A nanobody against an Arthrobacter EthD domain-containing protein

Target, an EthD domain-containing protein from an unclassified Arthrobacter: MPTSIYFVQTNAVGGEDEEFNHWYDNVHLPEILQIPGFVAAQRFEFDAEATTAPAPDYRYVAVYEVEGSGAEAAAALRRAIPLLQMSETLDASRSLVLYKAITDRIVAP

Starting nanobody (VHH): QVQLVESGGGLVQAGGSLRLSCAASGSLADYDAVGWYRQAPGKQRELVAAITSDGYILYADSVKGRFTLSRDNAKNTVYLQMNSLKPEDTAVYYCNVKRGKQYWGQGTQVTVSS

Computed backbone of the complex, before any changes:
């Protein structure tokens, strides 16, 4: 059961979505999951067909589940950054935010 | 310009050991990170083990407890001791260093037979 999540909002450099998603899915996610504390990840894309909401600033979201200390996971991520294979298709405008769990997981009956 | 020379690959039976060496031009202390990546046929290149300039080491989960990364700054050489090798470890192993951009060695083949 996760104690925190990293909520990561990203875009691809214009026109580079296919290469960006290939790198993210096959290289980046697996490498992040090697970092202590990171135990699961799922990626999401804005679903324009399912909503009338205005398009968001970020087309893609990655949610990383963290177990153990969120502070230790954040420190481990900062130290690991030089070890990651980064892609030029990742747009410079991005958001990485750590949120701690404030409830247990609640599931529909 | 960075030159990296890998050595120590070869054919070994499952359960065996190999030690890879990577000699770097220039001083290891000047790189942000040094380490080993591997690529099996038909797969993406993946992290095996790497160390930052300040000493933080990251291992892939698949190799933890079996592989040990070390460096010798006097010899500008990084080593990967690979124990309890499995057929799944078969790949080309690449030395990598980072200083702004990444630099790769030519690769050394490791083949683990069952």
């Amino acid at each position: 059961m996760p104690t925190s999540i990293y909520f990561v909002q990203t875009n691809a450099v214009g026109g580079e979505d296919e290469e960006f998603n290939h790198w993210y899915d096959n290289v980046h996610l697996p490498e992040i999951l090697q970092i202590p504390g990171f135990v699961a990840a799922q990626r999401f894309e804005f679903d324009a067909e399912a909503t009338t909401a205005p398009a968001p600033d970020y087309r893609y979201v990655a949610v990383y589940e963290v177990e153990g200390s969120g502070a230790e996971a954040a420190a481990a991520l900062r130290r690991a950054i030089p070890l990651l294979q980064m892609s030029e298709t990742l747009d410079a405008s991005r958001s990485l935010v750590l949120y701690k769990a404030i409830t247990d997981r609640i599931v529909a009956p | 310009q960075v030159q990296l020379v890998e050595s120590g690959g070869g054919l070994v039976q499952a359960g065996g050991s190999l030690r890879l060496s990577c000699a770097a031009s220039g001083s290891l202390a000047d790189y942000d990170a040094v380490g080993w990546y591997r690529q099996a046929p038909g797969k993406q290149r993946e992290l095996v083990a790497a160390i930052t300039s300040d000493g933080y080491i990251l291992y892939a989960d698949s190799v933890k407890g079996r592989f040990t990364l070390s460096r010798d700054n006097a010899k500008n050489t990084v080593y990967l001791q690979m124990n309890s090798l499995k057929p799944e470890d078969t790949a080309v192993y690449y030395c990598n260093v980072k200083r702004g951009k990444q630099y790769w060695g030519q690769g050394t083949q490791v083949t683990v037979s069952s």

The site was largely helical, comprising one target stretch from Asn26 to Ile35 and another from Arg79 to Gln85. The nanobody's CDR2 lay against target Arg79, Ala80, Pro82 and Leu83, with CDR1 and CDR3 also reaching Pro82. Its framework met target Asn26, Val27, Gln34, Leu83 and Gln85. Numbering is sequential along each chain, rather than by an antibody scheme.

All structures were models, and every statement about binding is a prediction drawn from them, not a measurement. Each mutant was made from, and compared with, the best design so far, called the parent. Mutations were always in the nanobody, and the residues they touched belonged to the target.

1. Thr52Asn changed a CDR2 residue that rested against Pro82 and Leu83. The mutant ranked higher and became the parent. Asn52 gave up those contacts for a hydrogen bond to the backbone of Arg79, and nanobody Arg45 gained one to Gln85. The amide probably reached a backbone group that the shorter threonine could not.

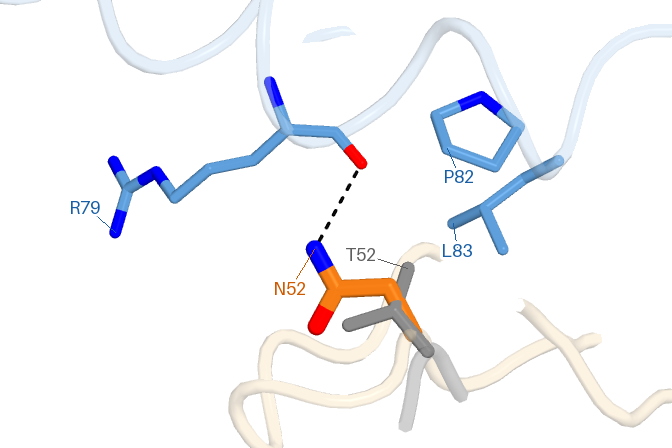
Thr52Asn beside target Arg79, Pro82 and Leu83, with the old side chain gray, the new one orange and target residues blue. Here and below, any dashes link polar atoms that lie close in one sampled model; the text counts only contacts that most of the models share.

2. Ala50Phe and Ile51Met altered neighbors in CDR2, where the alanine lay against Leu83 and the isoleucine only grazed it. The modelled interface deteriorated sharply. Each new residue met Leu83 much as before, but nanobody Arg45 lost its hydrogen bonds to Gln85, and Gln44 left target Val27. The bulky ring may have displaced the framework, although neither mutation was tested alone.

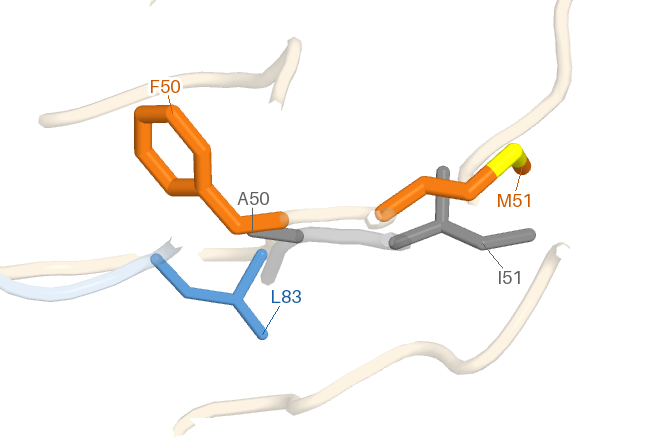
Ala50Phe and Ile51Met near target Leu83.

3. Tyr56Phe and Leu58Phe were paired in CDR2. The tyrosine had covered Arg79, Ala80 and Leu83, while the leucine touched Gln34, Ile35 and Leu83. The pair was predicted to weaken binding greatly. No reliable bound arrangement emerged, so contacts offered no explanation, though the larger change in shape was at position 58.

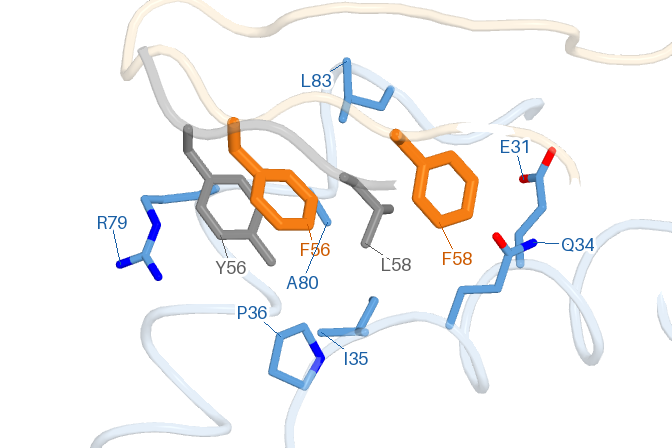
Leu58Phe and Tyr56Phe with target residues including Gln34, Ile35, Arg79, Ala80 and Leu83.

4. Tyr56Phe was next combined with Leu58Ile, replacing the same residues over Leu83 and its surroundings. This mutant ranked lower. Phe56 reached Ala76 but left Leu83, while Ile58 touched Ala80 and Leu83 and no longer met Gln34 or Ile35. Nanobody Asp54 gained a salt bridge to Arg79, and Arg45 lost a hydrogen bond to Gln85. Branching nearer the backbone may have kept isoleucine from spanning the two target stretches.

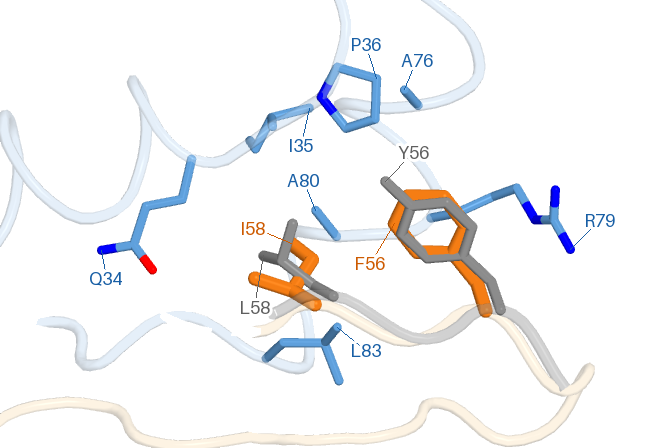
Tyr56Phe and Leu58Ile among target Gln34, Ile35, Ala76, Arg79, Ala80 and Leu83.

5. Ile51Val accompanied Tyr56Phe, shortening a residue at the margin of Leu83 and removing the hydroxyl from the ring over Arg79, Ala80 and Leu83. The modelled interface improved, and both mutations were carried forward. Phe56 kept the tyrosine's contacts and added Ala76, Val51 stayed peripheral, and nanobody Asp54 paired with Arg79. A nonpolar ring plausibly suited this alanine-rich patch, though the credit could not be divided. The result also cast suspicion on position 58 in mutants 3 and 4.

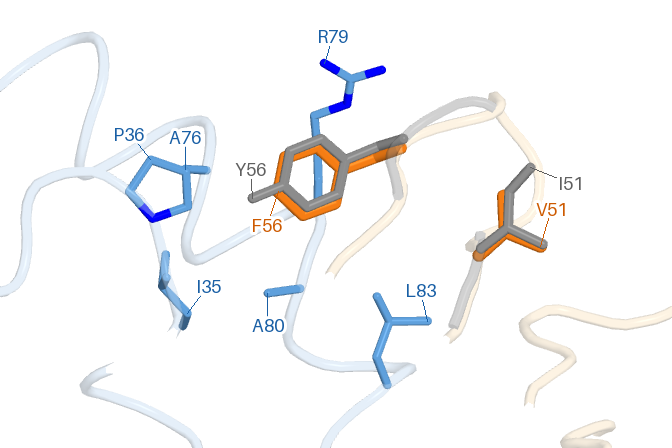
Tyr56Phe and Ile51Val with target residues including Ala76, Arg79, Ala80 and Leu83.

6. Asn52Asp and Gln102Trp replaced the amide bonded to the Arg79 backbone and a CDR3 residue that brushed Met86. The mutant ranked far lower. Asp52 formed a salt bridge with Arg79, and Trp102 met Leu83 and hydrogen-bonded to the Leu84 backbone. However, the nanobody's Ala33 left target Pro82, its Gln44 left Val27, and its Arg45 lost a bond to Gln85. The new interactions apparently did not repay these losses.

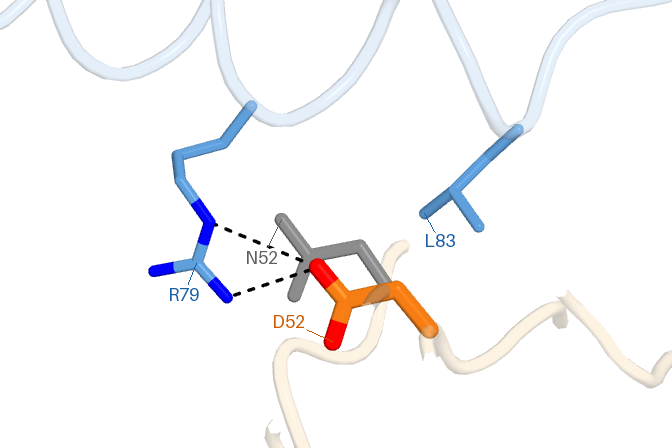
Asn52Asp beside target Arg79 and Leu83.

7. Lys98Ile removed a CDR3 side chain that leaned on Pro82 and hydrogen-bonded to the backbones of Pro82 and Leu84. Predicted binding weakened markedly. Ile98 touched only Leu83, and the nanobody framework lost contacts with target His22 and Glu31. Backbone carbonyls are often exposed where a helix ends, and lysine had probably supplied a donor that a hydrocarbon could not.

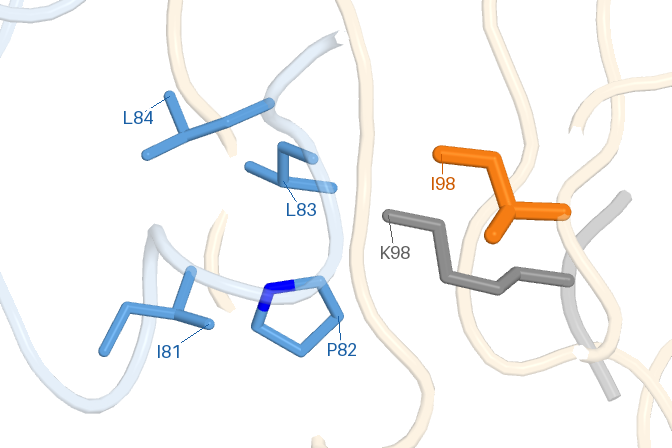
Lys98Ile near target Ile81, Pro82, Leu83 and Leu84.

8. Phe56Met exchanged the ring over Ala76, Arg79, Ala80 and Leu83 for a flexible chain. The modelled interface deteriorated. Met56 reached Pro36 but left Arg79, and despite some new contacts elsewhere, nanobody Tyr37 and Gln44 lost hydrogen bonds to the target's Leu83 backbone and His22, respectively. The patch seemed to favor a broad, rigid face over hydrophobicity alone.

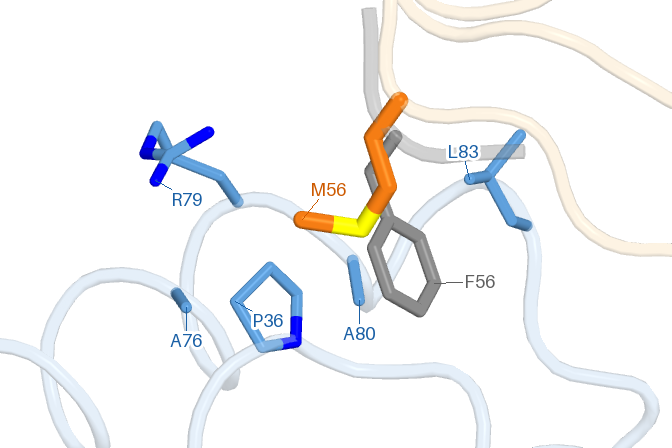
Phe56Met, with the old binder laid onto the new pose, among target Pro36, Ala76, Arg79, Ala80 and Leu83.

9. Asn52Thr restored the starting residue in place of the asparagine bonded to the Arg79 backbone. The reversion ranked lower. Thr52 returned to Pro82 and Leu83 without that bond, supporting the inference that the polar link was worth more than the packing.

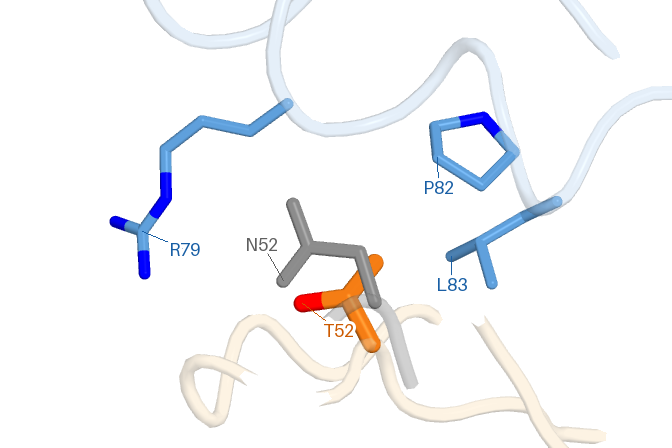
Asn52Thr beside target Arg79, Pro82 and Leu83.

10. Asp54Asn and Tyr59Leu changed two CDR2 residues, one salt-bridged to Arg79 and the other just skirting Gln34. Together they were predicted to weaken binding severely. Asn54 made no lasting contact, and Leu59 remained marginal. Loss of the charge was a plausible cause, but the tyrosine might also have supported the nanobody's own structure.

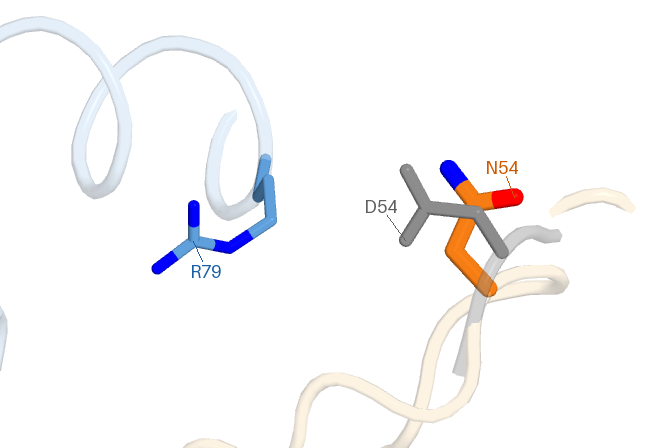
Asp54Asn beside target Arg79.

11. Phe56Trp enlarged the ring lying on Ala76, Arg79, Ala80 and Leu83. This mutation was predicted to strengthen binding and was retained. Trp56 kept those partners and added Pro36, while nanobody Leu47 reached Leu83. The broader indole probably covered the patch more fully, outweighing the loss of the nanobody's Asp54 salt bridge and of its Lys98 bond to the Pro82 backbone.

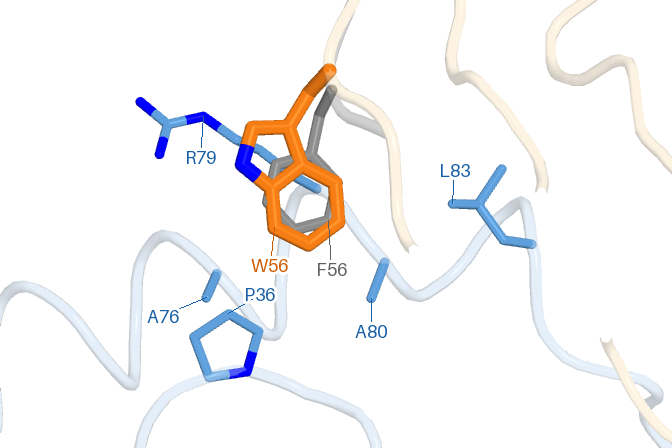
Phe56Trp among target Pro36, Ala76, Arg79, Ala80 and Leu83.

12. Asn52Phe and Leu58Phe placed rings where asparagine had bonded to the Arg79 backbone and leucine had touched Gln34, Ile35 and Leu83. The mutant ranked far lower, and its placement on the target was uncertain. Crowding or the missing hydrogen bond could have been responsible, but no contacts were available to decide.

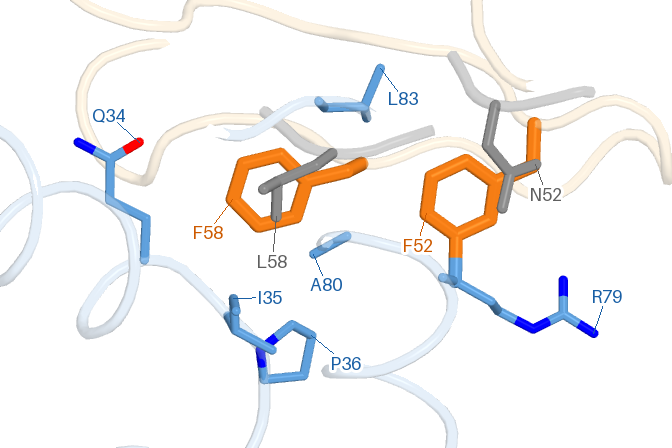
Leu58Phe and Asn52Phe with target residues including Gln34, Ile35, Arg79 and Leu83.

13. Asn52Asp, now alone, put a carboxylate in place of the amide bonded to the Arg79 backbone. The modelled interface deteriorated greatly. Asp52 again formed a salt bridge with Arg79, but nanobody Ala33 left Pro82, and nanobody Leu47 and Leu58 left Leu83. Aspartate has nearly the shape of asparagine yet cannot donate a hydrogen bond to a carbonyl, which probably mattered more than the added charge pair.

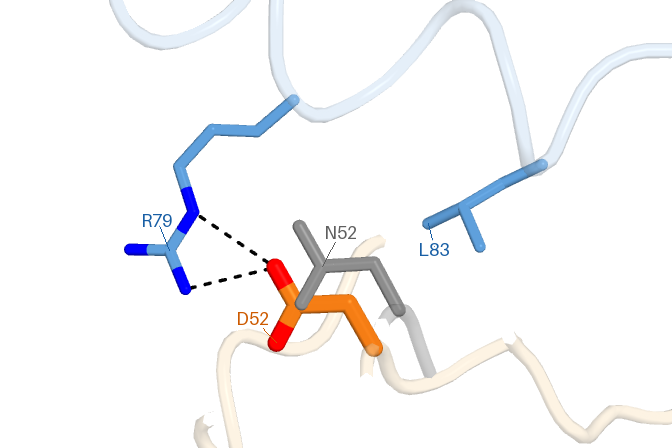
Asn52Asp next to target Arg79 and Leu83.

14. Asp32Ile in CDR1 and Gln102Ala in CDR3 replaced residues at the fringes of Pro82 and of Leu84 through Met86, respectively. The mutant ranked higher and became the parent. Ile32 settled against Pro82, while Ala102 had no persistent partner. Nanobody Lys98 gained hydrogen bonds to the Pro82 and Leu84 backbones, although Leu58 left target Leu83. Removing an acid beside proline, or making room around the lysine, might each have helped.

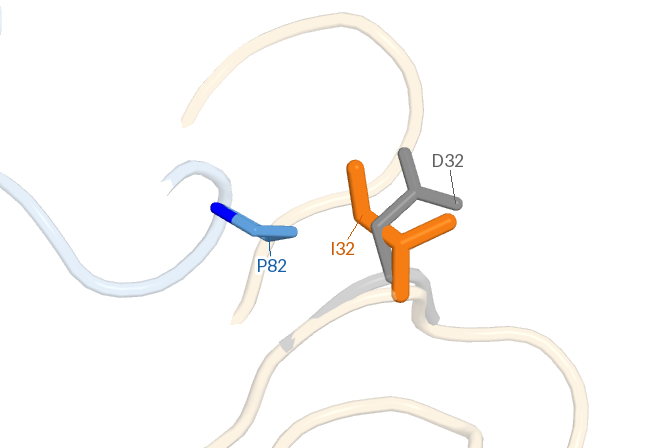
Asp32Ile beside target Pro82.

15. Ile32Thr and Val51Ala reduced one side chain that lay against Pro82 and another that scarcely reached Leu83. The ranking was essentially unchanged, and the parent was kept. Thr32 only skimmed Pro82, and Ala51 stayed peripheral. The isoleucine's packing therefore seemed dispensable, and was unlikely to explain the whole gain in mutant 14.

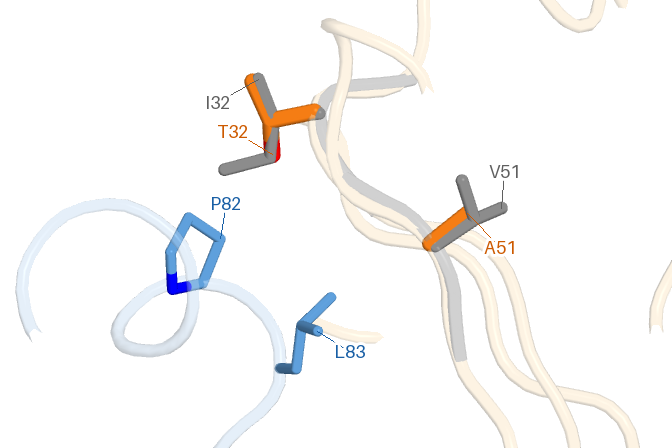
Ile32Thr and Val51Ala near target Pro82 and Leu83.

16. Asn52Ser and Lys98Ile replaced the residues bonded to the target backbone, the first at Arg79 and the second at Pro82 and Leu84. Predicted binding weakened drastically, and modelling gave no dependable complex. Lys98Ile had been costly by itself, so the serine's share remained unknown.

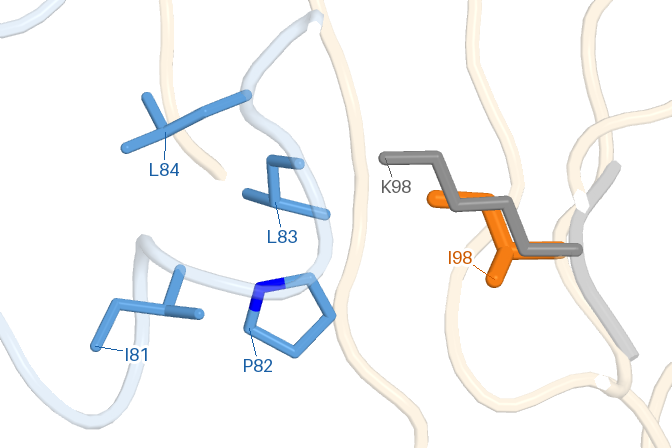
Lys98Ile, with the mutant laid onto the earlier design's pose, near target Ile81, Pro82, Leu83 and Leu84.

17. Ala33Gly removed a CDR1 methyl group that touched Pro82, and Val51Ile restored the starting residue at the edge of Leu83. The modelled interface held about level, so the parent stood. Gly33 and Ile51 made only glancing contacts, while nanobody Asn52 picked up Leu83. Both positions appeared tolerant of small changes, which indirectly favored Phe56 as the source of the gain in mutant 5.

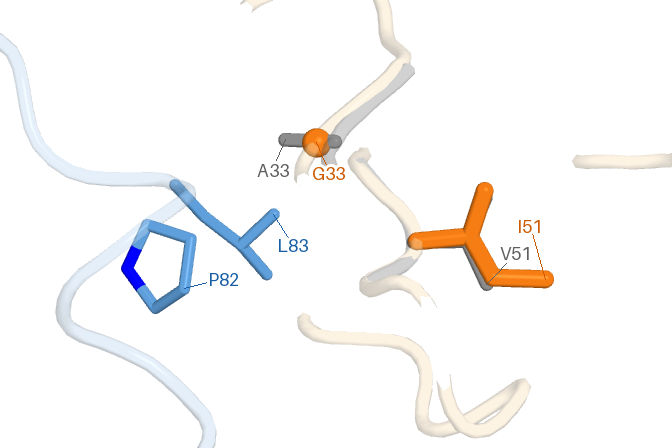
Ala33Gly and Val51Ile near target Pro82 and Leu83.

18. Asn52Gln added a methylene to the side chain bonded to the Arg79 backbone. The mutant ranked far lower. Gln52 lay against Leu83 without making that bond. Nanobody Asp54 regained its salt bridge and Leu58 returned to Leu83, but Leu47 moved off it. The longer chain probably put the amide out of register with the backbone.

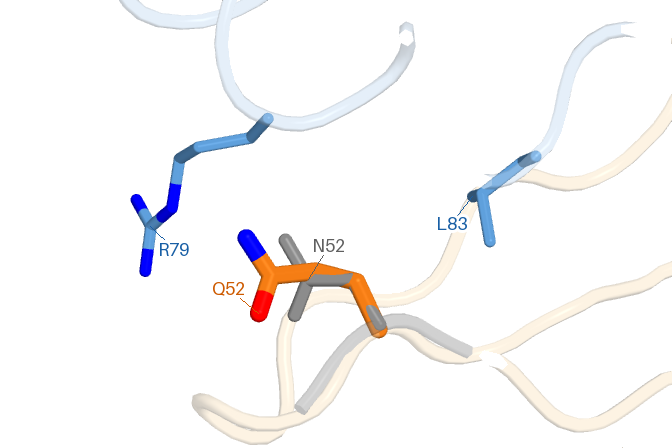
Asn52Gln beside target Arg79 and Leu83.

The best design was mutant 14, which differed from the start by Asp32Ile, Ile51Val, Thr52Asn, Tyr56Trp and Gln102Ala. It ranked far above the starting nanobody, and its interface was predicted with confidence.

Final nanobody: QVQLVESGGGLVQAGGSLRLSCAASGSLADYIAVGWYRQAPGKQRELVAAVNSDGWILYADSVKGRFTLSRDNAKNTVYLQMNSLKPEDTAVYYCNVKRGKAYWGQGTQVTVSS

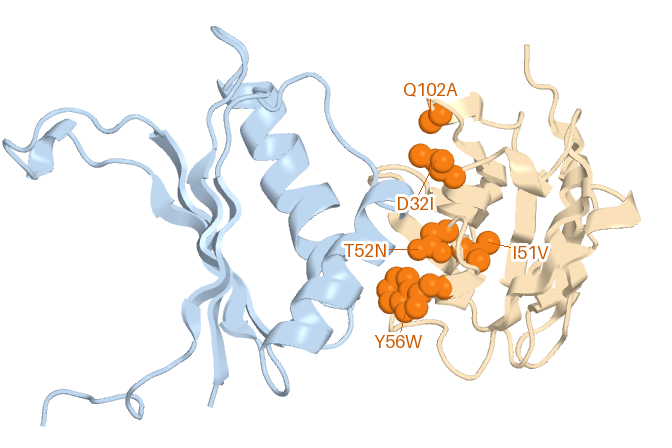
The whole final complex, with the target pale blue, the nanobody pale orange and side chains that differ from the start as orange spheres.

Against this target, the predictions favored hydrogen bonds to the backbone, flanked by well-fitted nonpolar surface. Nanobody position 52 called for asparagine, a neutral amide of the length to reach the target's Arg79 backbone, and position 98 for lysine, bonded to the backbone at Pro82 and Leu84. Position 56 favored a broad aromatic ring, best of all tryptophan, over target Pro36, Ala76, Arg79, Ala80 and Leu83. The framework completed the interface, with Tyr37, Gln44, Arg45, Leu47, Asp61 and Trp104 meeting target Asn26, Val27, Glu31, Gln34, Leu83 and Gln85, although it was never mutated.

On the less certain evidence of paired mutations, the predictions also favored keeping nanobody Leu58 against target Gln34 and Ile35, a small Ala50 against Leu83, and Asp54 and Tyr59 in place, while positions 32, 33 and 51 allowed some latitude. They argued against added bulk at 50 or 58, a flexible chain at 56, and above all any trade of the backbone hydrogen bonds at 52 or 98 for hydrophobic contact or a salt bridge.